Interviewer: The target is the RNA polymerase sigma-70 region 2 domain-containing protein from Candidatus Shapirobacteria.

Target sequence: MTISKQIPNNKLQNTISDEEIIKMVVAGDEEKYGKIISRYEKRLKGFIKKLIGNNLEVDDIVEDSLILAYQNLRGFDAKQQFSSWILRIAHNKTVDYIKKKKPKLVGDDEITNYELRMKTKV

Starting antibody Fv, numbered sequentially along each chain: VH: QVQLQQSGGGSVKPGGSLKLSCSASGFEGLKPRISWVRQTPEKRLEWVASMEKDDTEYYPDTVKGRFTISRDTVKNIVYLQMSSLRSEDTAMYYCVRRYSHYVYWGQGTTVTVSS VL: DVLLTQTPLSLPVSLGEQASISCRSSQSLVDSNGNTYFEWYLQKPGQSPKLLIYKVSNRYSGVPDRFSGSGSGTDFTLKISRVEAEDLGIYYCFQTLNGRATFGGGTKLEIK

Predicted starting complex, target first:
């Protein structure tokens, strides 16, 4: 499959799209999800750090996000970019963390700005 | 999702050795915290080994020096090498994998140490 | 090492009643980052232990909302608001602190 313009930032796997990997995983080739983990671990870590800083729970939220995405791959709409979808999951897990620890520790404005930035990129 | 398959149990005389294996499928590319937990015939649960993501090993004093946890990250297999086994080591042994809040237990394998 | 003491050791209940299980730690379980890695497990006959509650009060995936965990520091409680037959078995508390771990001695939940 040729690289579509919807997957231009995939530096490690330019020849195979995220969406194609997801199709393989859903069809039973579960080991292929390792490529998604490899592509997204640092990206998710960076985005989460922007919201809650250099916190020990950042790695847990990254893992929660990757595992939740895996569990819900059949619900992913392949007409959308996987990158936008998994970043939305990570955002929601980060919001859950903020609410549990201190509801006002990281302001809603920071979360809202992140959401607006994601929407303009989709 | 993660599926764990244990092997390597059995019966052995005191002073003997066994190596337990725990293979996993799922989440290749994530490095879990791994541990071994045993359940005695009296139904007590006892942690006996753990390995952090950075490969730091921890053991309770009851097994330290006799048990060794290890892993083959390529094959996605975790091991428990048990040496100098005692009758008190008789138990059902579980491997446990932890990814953040997600915890996965193997089916268990029985180790019996008796004369 | 940390000792976890569960009470009671046996808890007979009628179906539909509330059950409450206590676990006390020999030392505070709050780590240097302010987290408390304290868990509750249920083991039914012939099965591996199953996680019910993690980090004191969070229900694990698929656990009914009749289960709730609470506590802080050294004192922790599991409550089952309305016991069902599926809830019978042995409950264990669990902690990890500084790379080491311990389980409580177990509480058998059984029909009165």
């Amino acid at each position: 499959m040729t690289i579509s313009k919807q997957i231009p930032n995939n530096k490690l796997q330019n020849t195979i799209s995220d969406e194609e990997i997801i199709k393989m995983v859903v069809a039973g080739d579960e080991e292929k999800y390792g490529k998604i983990i490899s592509r997204y671990e640092k990206r998710l870590k960076g985005f989460i750090k922007k919201l809650i800083g250099n916190n020990l729970e950042v790695d847990d939220i990254v893992e929660d996000s990757l595992i939740l995405a895996y569990q819900n791959l059949r619900g992913f709409d392949a007409k959308q970019q996987f990158s936008s979808w998994i970043l939305r999951i990570a955002h929601n897990k980060t919001v859950d963390y903020i609410k549990k620890k201190k509801p006002k520790l990281v302001g809603d404005d920071e979360i809202t700005n992140y959401e607006l930035r994601m929407k303009t990129k989709v | 999702q993660v599926q764990l398959q244990q092997s390597g149990g059995g019966s052995v005389k005191p002073g003997g050795s066994l190596k337990l294996s725990c293979s996993a499928s799922g989440f290749e590319g994530l490095k879990p915290r791994i541990s071994w937990v045993r359940q005695t015939p009296e139904k007590r649960l006892e942690w006996v080994a753990s390995m952090e993501k950075d490969d730091t090993e921890y053991y309770p004093d009851t097994v330290k020096g006799r048990f060794t946890i290890s892993r083959d990250t390529v094959k996605n297999i975790v091991y428990l090498q048990m040496s100098s086994l005692r009758s008190e080591d008789t138990a059902m042994y579980y491997c446990v994998r932890r990814y953040s809040h997600y915890v996965y237990w193997g089916q268990g394998t029985t180790v019996t140490v008796s004369s | 090492d940390v000792l976890l003491t569960q009470t009671p050791l046996s808890l007979p209940v009628s179906l539909g009643e509330q059950a409450s299980i206590s676990c006390r730690s020999s030392q505070s379980l709050v780590d240097s980052n302010g987290n408390t890695y304290f868990e509750w497990y249920l083991q039914k006959p012939g099965q591996s232990p199953k996680l019910l509650i993690y980090k004191v009060s969070n229900r694990y995936s698929g656990v009914p909302d009749r289960f709730s965990g609470s506590g802080s520091g050294t004192d922790f409680t599991l409550k089952i608001s309305r016991v069902e037959a599926e809830d019978l078995g042995i409950y264990y508390c669990f902690q990890t602190l500084n790379g080491r771990a311990t389980f409580g001695g177990g509480t058998k939940l059984e029909i009165k």

Designer: All structures and binding effects here are model predictions, and experiments might show something different.

Interviewer: The first mutant combines heavy-chain L30D, K53N and Y99N. Leu30 packs against the target's Ile37 and Glu63, Lys53 forms a salt bridge with Glu63, and Tyr99 rests on Ile67. What happens?

Designer: It is predicted to diminish binding sharply, with no reliable pose. Losing two nonpolar contacts and a charge pair together probably costs too much. The starting design remains the reference.

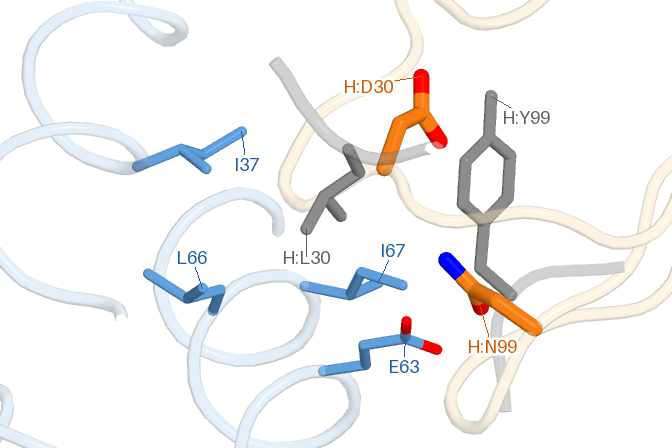
Heavy-chain Y99N and L30D on the earlier pose near target Ile37, Glu63 and Ile67, with old side chains gray, new ones orange and target residues blue. These views use one predicted model apiece and draw its polar contacts as dashes; the text goes by what most predictions agree on, which may be fewer bonds.

Interviewer: What about heavy-chain G29H with light-chain Y37R? Gly29 only grazes the target's Ile37, and Tyr37 its Glu57.

Designer: The pair is predicted to boost binding and becomes the reference. His29 packs on the target's Gly34, and heavy-chain Gln1 gains backbone hydrogen bonds to target Glu30 and Tyr70. Arg37 makes no lasting contact. Histidine may fill the space over the glycine while arginine suits the acidic surface, but I can't separate their effects.

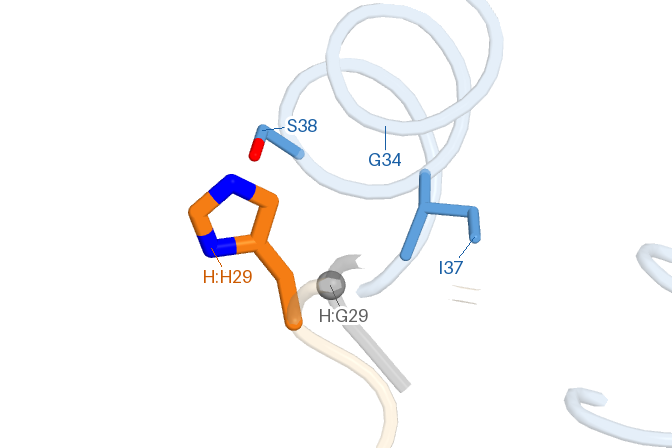
Heavy-chain G29H beside target Gly34, Ile37 and Ser38.

Interviewer: Next come light-chain G34W, N35H and N58R. Gly34 brushes the target's Lys101, while Asn35 and Asn58 hydrogen-bond to its Glu57 and Lys100, respectively.

Designer: These are predicted to be very damaging, and no dependable pose emerges. Tryptophan may crowd the loop, and arginine could repel the lysine that asparagine bonded to.

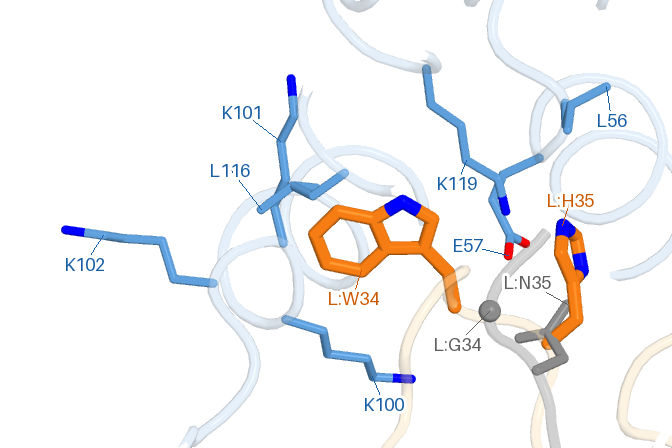
Light-chain N35H and G34W near target Glu57, Lys100 and Lys101.

Interviewer: Suppose those asparagines change through light-chain N35R and N58Y, alongside heavy-chain Y99H, whose tyrosine lies against the target's Ile67?

Designer: That is predicted to weaken binding greatly. The placement is uncertain, but the bulkier replacements may not reproduce the asparagines' hydrogen bonds, and histidine offers isoleucine less nonpolar surface.

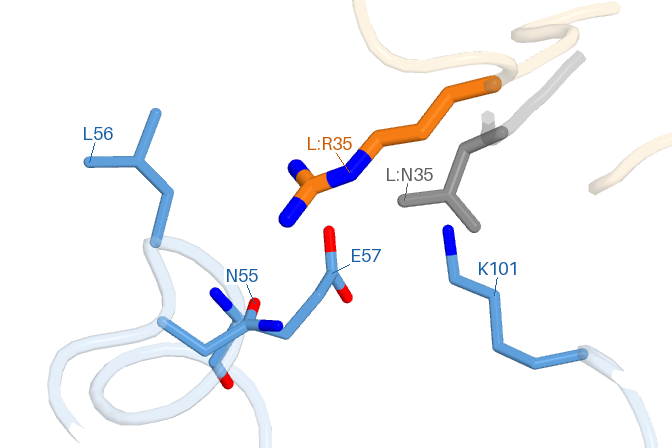
Light-chain N35R on the earlier pose, near target Leu56, Glu57 and Lys101.

Interviewer: Take heavy-chain S100L and Y102S with light-chain N33G. Ser100 packs on the target's Asp60 and hydrogen-bonds to Asp64 and, through its backbone, Glu63. Tyr102 covers target Asp64 and Ile67. Asn33 touches target Leu56, with a backbone hydrogen bond to Lys101.

Designer: A large loss of binding is predicted, without a trustworthy pose. Leucine would put a greasy group among carboxylates, while the other two substitutions strip away packing surface.

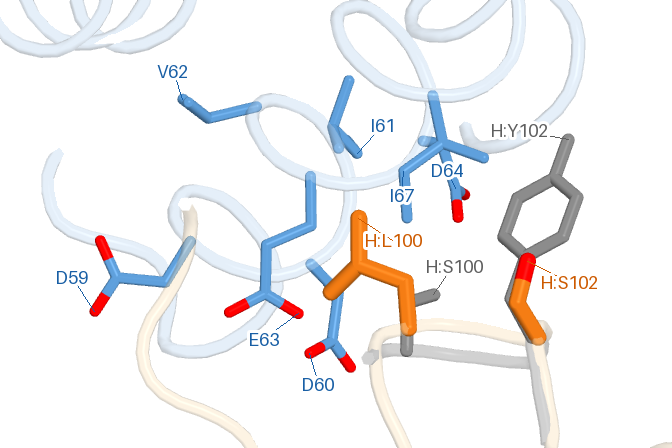
Heavy-chain S100L and Y102S on the earlier pose, near target Asp60, Glu63, Asp64 and Ile67.

Interviewer: And heavy-chain L30T with light-chain G34P? Leu30 now contacts the target's Ile37, Glu63 and Ile67, and Gly34 skims its Lys101.

Designer: This mutant is predicted to diminish binding severely and has no well-defined placement. Threonine may be too short and polar for the isoleucines, or proline may distort the light-chain loop.

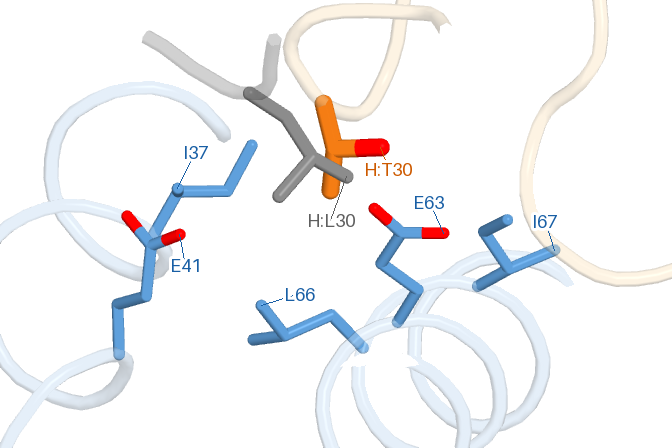
Heavy-chain L30T near target Ile37, Glu63 and Ile67.

Interviewer: How do heavy-chain E28I and light-chain N33D fare? Glu28 sits near a like charge, the target's Glu31, and Asn33 meets its Leu56 and Lys101.

Designer: They are predicted to weaken binding. Ile28 finds no steady partner. Asp33 keeps the old contacts, adding packing on target Asn55 and a hydrogen bond to Leu56's backbone, but heavy-chain Gln1 loses both hydrogen bonds. That loss, or placing an acid near target Glu57, may outweigh the relieved repulsion.

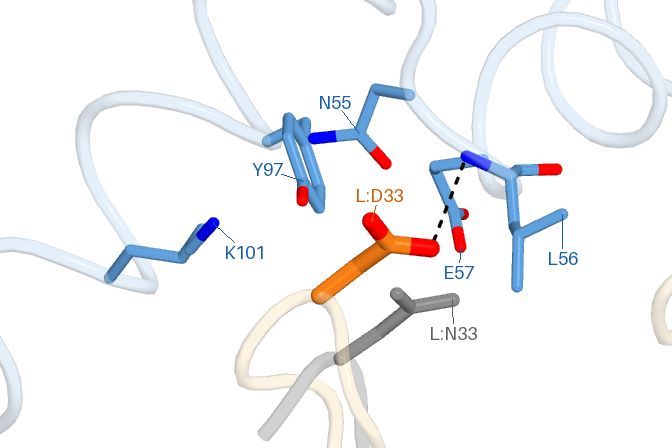
Light-chain N33D beside target Asn55, Leu56, Glu57 and Lys101.

Interviewer: Consider heavy-chain H29N and K53N, where His29 packs on the target's Gly34 and Lys53 pairs with its Glu63.

Designer: The combination is predicted to be highly damaging. The antibody adopts a different pose, with neither asparagine holding a contact. The ring and the positive charge may both help fix its orientation.

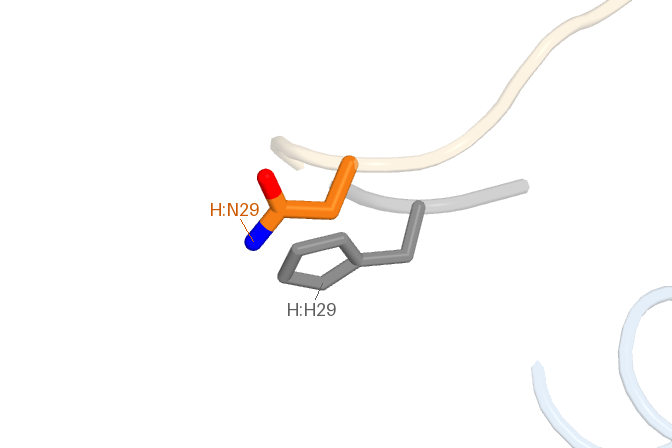
Heavy-chain H29N, with the old binder laid onto the new pose and no target residue close enough to draw.

Interviewer: Heavy-chain L30D returns, with heavy-chain Y104F and light-chain N33E. Leu30 lies on the target's Ile37, Glu63 and Ile67, Tyr104 just reaches Ile67, and Asn33 contacts Leu56 and Lys101.

Designer: This is predicted to be tolerated, with binding about unchanged, though in another pose. Asp30 hydrogen-bonds to the target's Gln71, and Phe104 packs on its Glu63 and Ile67. Glu33 lies against target Asp29, a like charge, and makes a backbone hydrogen bond to Lys32. So this doesn't show that aspartate suits leucine's original site. The reference stays.

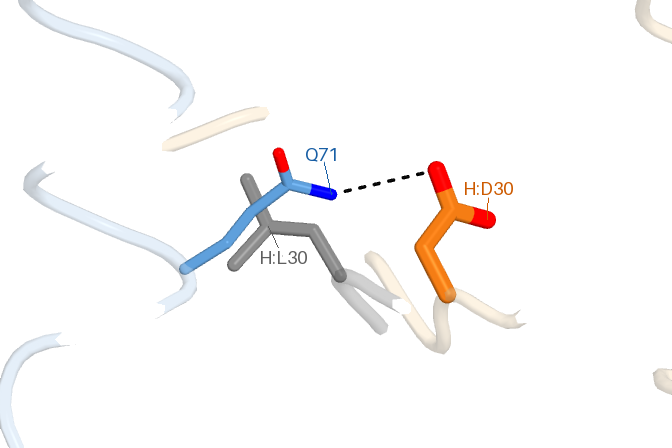
Heavy-chain L30D near target Gln71, with the old binder laid onto the new pose.

Interviewer: What of heavy-chain H29F, Y99F and S100T? His29 touches the target's Gly34, Tyr99 its Ile67, and Ser100 its Asp60, Glu63 and Asp64.

Designer: They are predicted to diminish binding substantially. With no reliable pose, the cause is unclear, although threonine's extra methyl could crowd a tight site.

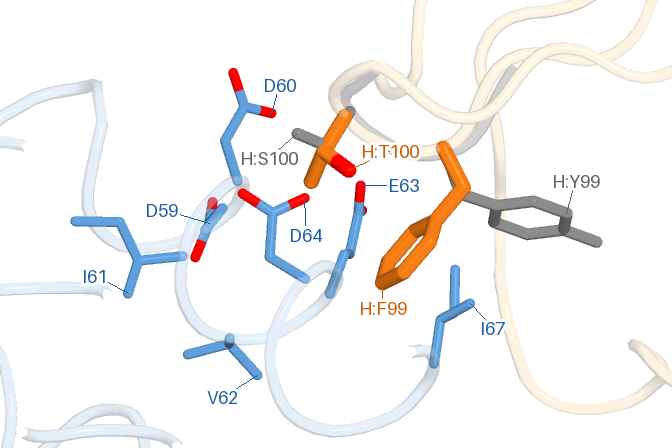
Heavy-chain S100T and Y99F on the earlier pose, near target Asp60, Glu63, Asp64 and Ile67.

Interviewer: Now heavy-chain L30F and S100G, replacing the leucine on the target's isoleucines and the serine bonded to its Glu63 and Asp64.

Designer: These are predicted to weaken binding. Phe30 packs on target Tyr33, Ile37, Leu66 and Ile67, but Gly100 hardly reaches the acids. In the heavy chain, His101 gains contacts with target Glu57 and Asp60, Phe27 trades target Ile37 for Gln71, and Gln1 loses its hydrogen bonds. The added packing apparently can't repay the lost polar contacts.

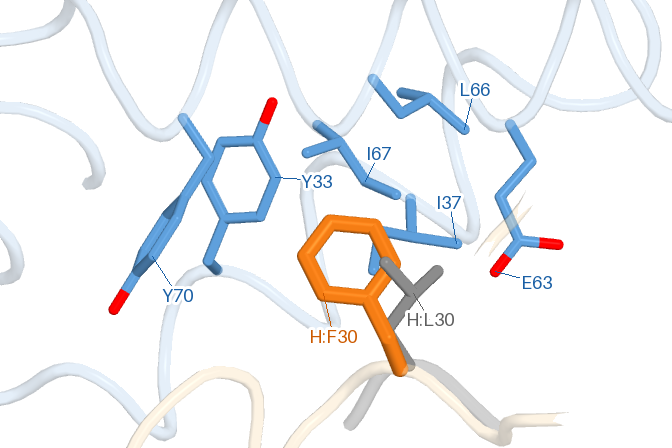
Heavy-chain L30F among target Tyr33, Ile37, Leu66 and Ile67, with the old binder laid onto the new pose.

Interviewer: And heavy-chain L30K with S100H, at those same nonpolar and acidic sites?

Designer: That pair is predicted to be severely damaging, leaving the pose unresolved. Lysine may bury a charge against the isoleucines, and histidine may not fit where serine does.

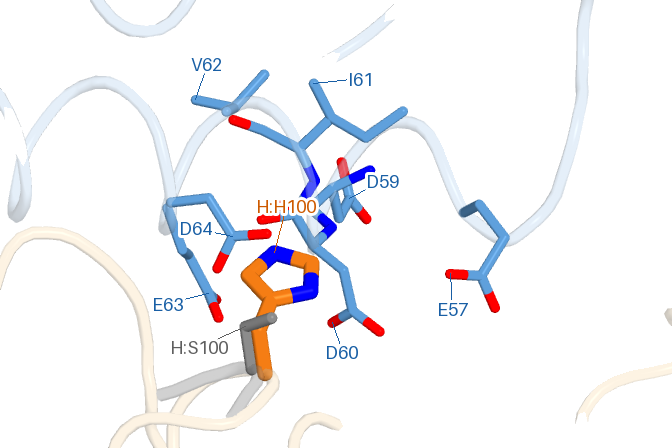
Heavy-chain S100H on the earlier pose, near target Asp60, Glu63 and Asp64.

Interviewer: Next, heavy-chain H29L and light-chain N35Y. His29 rests on the target's Gly34, and Asn35 hydrogen-bonds to its Glu57.

Designer: They are predicted to weaken binding greatly. The pose shifts, with Leu29 on target Tyr33, Ile67 and Tyr70, and Tyr35 on target Glu57 and Tyr97. Heavy-chain Arg33 and light-chain Arg37 gain salt bridges to target Glu63 and Asp60, respectively. However, the hydrogen bonds of Asn35 and heavy-chain Gln1 disappear, as does heavy-chain Phe27's packing on target Ile37. The new contacts seem to come at the expense of the overall fit.

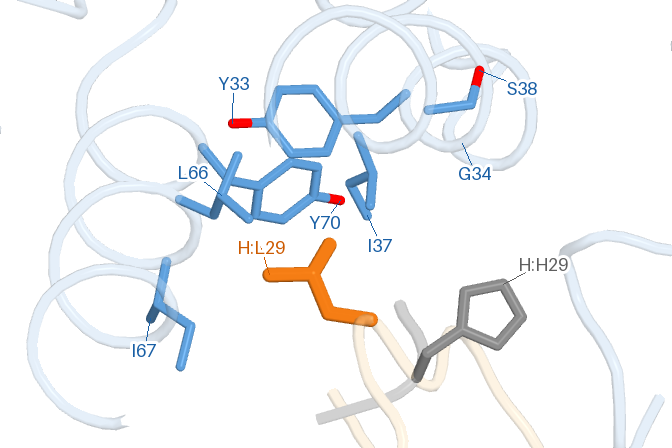
Heavy-chain H29L near target Tyr33, Gly34, Ile67 and Tyr70.

Interviewer: How about heavy-chain L30I, K53R and Y102N? Leu30 contacts the target's Ile37, Glu63 and Ile67, Lys53 pairs with Glu63, and Tyr102 covers Asp64 and Ile67.

Designer: The prediction is a steep drop in binding, with no credible pose. Removing the aromatic ring is the biggest chemical change and a plausible cause, though the two conservative substitutions could also misfit.

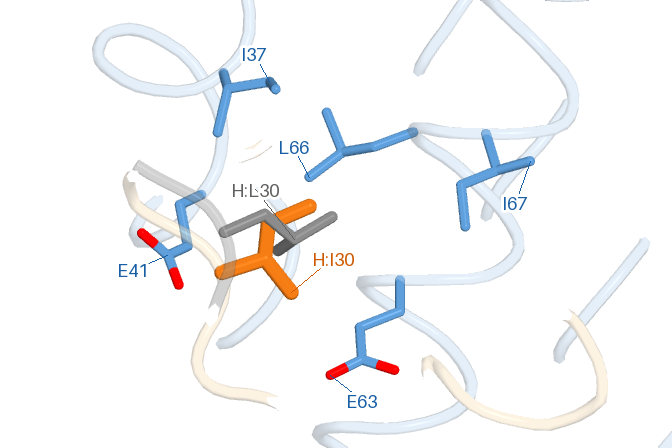
Heavy-chain L30I near target Ile37, Glu63, Leu66 and Ile67.

Interviewer: Then heavy-chain I34V with light-chain S32R and N33Y. Ile34 and Ser32 have no stable target contact, while Asn33 meets the target's Leu56 and Lys101.

Designer: This mutant is predicted to strengthen binding greatly and becomes the reference. Tyr33 packs on target Asn55 and Leu56 and keeps the backbone hydrogen bond to Lys101. Val34 and Arg32 make no steady contact. In the heavy chain, Arg33 gains a salt bridge to target Glu63, Lys53 gains one to Glu41, and Leu30 trades target Ile67 for Leu66. Broader packing and better charge pairing probably help, but no single substitution can take the credit.

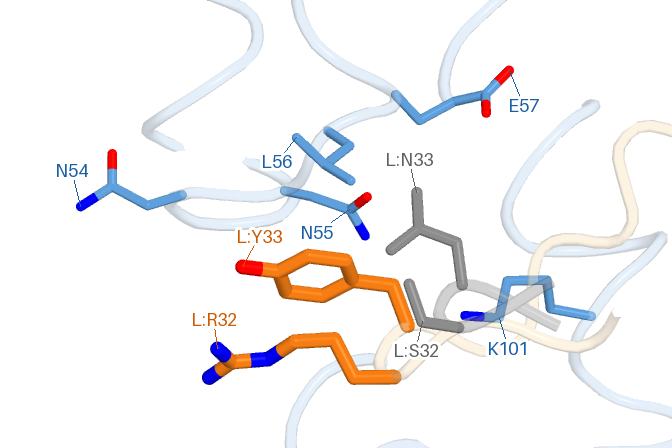
Light-chain N33Y and S32R near target Asn55, Leu56 and Lys101.

Interviewer: What do heavy-chain E52Q and light-chain Y60F do? Neither original residue consistently touches the target.

Designer: They are predicted to be advantageous, so this is the new reference. Neither replacement makes steady contact, though light-chain Asn35 now also packs on target Glu57. The contacts explain little, but removing a negative charge may ease the approach to an acidic surface.

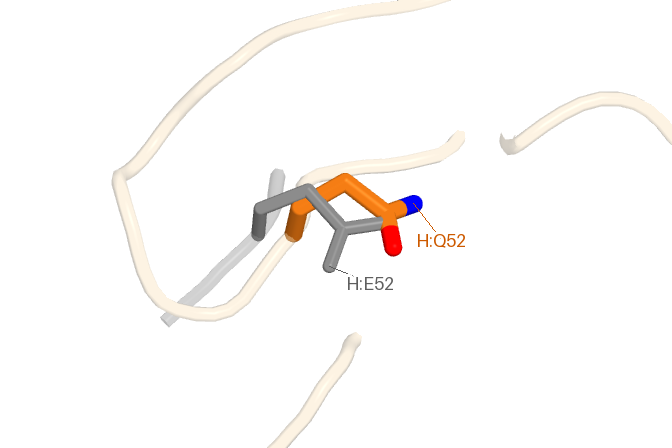
Heavy-chain E52Q, with no target residue close enough to draw.

Interviewer: And heavy-chain S100R with Y102S? Ser100 packs on the target's Asp60 and bonds through its backbone to Glu63. Tyr102 packs on target Asp64 and Ile67 and now also hydrogen-bonds to Asp64.

Designer: The pair is predicted to diminish binding drastically, and no firm pose remains. Arginine has a complementary charge but may be too large, while serine gives up the ring's packing.

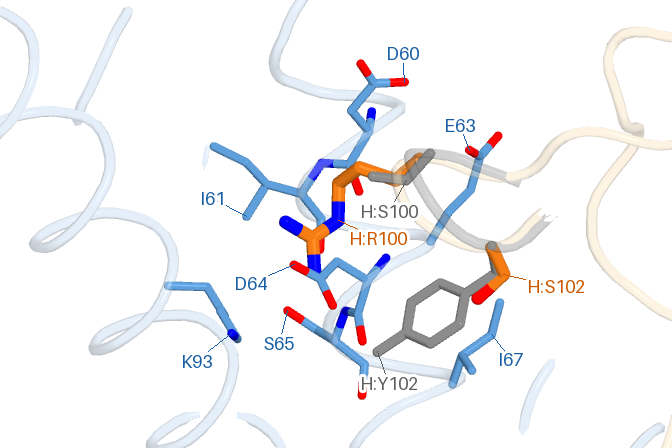
Heavy-chain S100R and Y102S on the earlier pose, near target Asp60, Glu63, Asp64 and Ile67.

Interviewer: Which design comes out best?

Designer: The one carrying heavy-chain G29H, I34V and E52Q with light-chain S32R, N33Y, Y37R and Y60F. It is predicted to bind far better than the start, with a confidently modelled interface.

Its sequence: VH: QVQLQQSGGGSVKPGGSLKLSCSASGFEHLKPRVSWVRQTPEKRLEWVASMQKDDTEYYPDTVKGRFTISRDTVKNIVYLQMSSLRSEDTAMYYCVRRYSHYVYWGQGTTVTVSS VL: DVLLTQTPLSLPVSLGEQASISCRSSQSLVDRYGNTRFEWYLQKPGQSPKLLIYKVSNRFSGVPDRFSGSGSGTDFTLKISRVEAEDLGIYYCFQTLNGRATFGGGTKLEIK

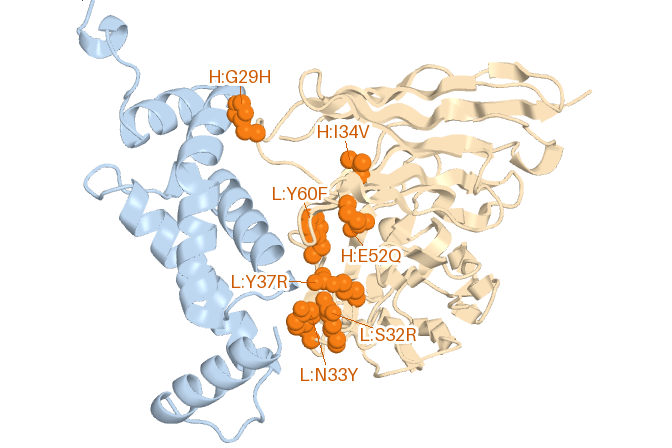
The whole final complex, with the target pale blue, the binder pale orange and side chains that differ from the start as orange spheres.

Interviewer: So what does this target want from a binder?

Designer: The predictions favor nonpolar and aromatic side chains over its Ile37, Leu66, Ile67 and Tyr70, supplied by heavy-chain Phe27, Leu30, Tyr99 and Tyr102, with His29 over target Gly34. They also favor positive charges facing its acids. Heavy-chain Arg33 pairs with Asp60 and Glu63, and Lys53 with Glu63, while light-chain Arg37 pairs with Glu57 and Asp60, and Lys55 with Glu57.

Small polar residues suit the close contacts: heavy-chain Ser100 at target Asp60 and Glu63, and light-chain Asn35 and Asn58 at target Glu57 and Lys100. Light-chain Tyr33 adds a ring against target Asn55 and Leu56.

The predictions argue against enlarging those small residues or light-chain Gly34, shrinking heavy-chain Tyr102, or neutralizing heavy-chain Lys53. Because every mutant combines substitutions, these preferences are inferences from groups of changes.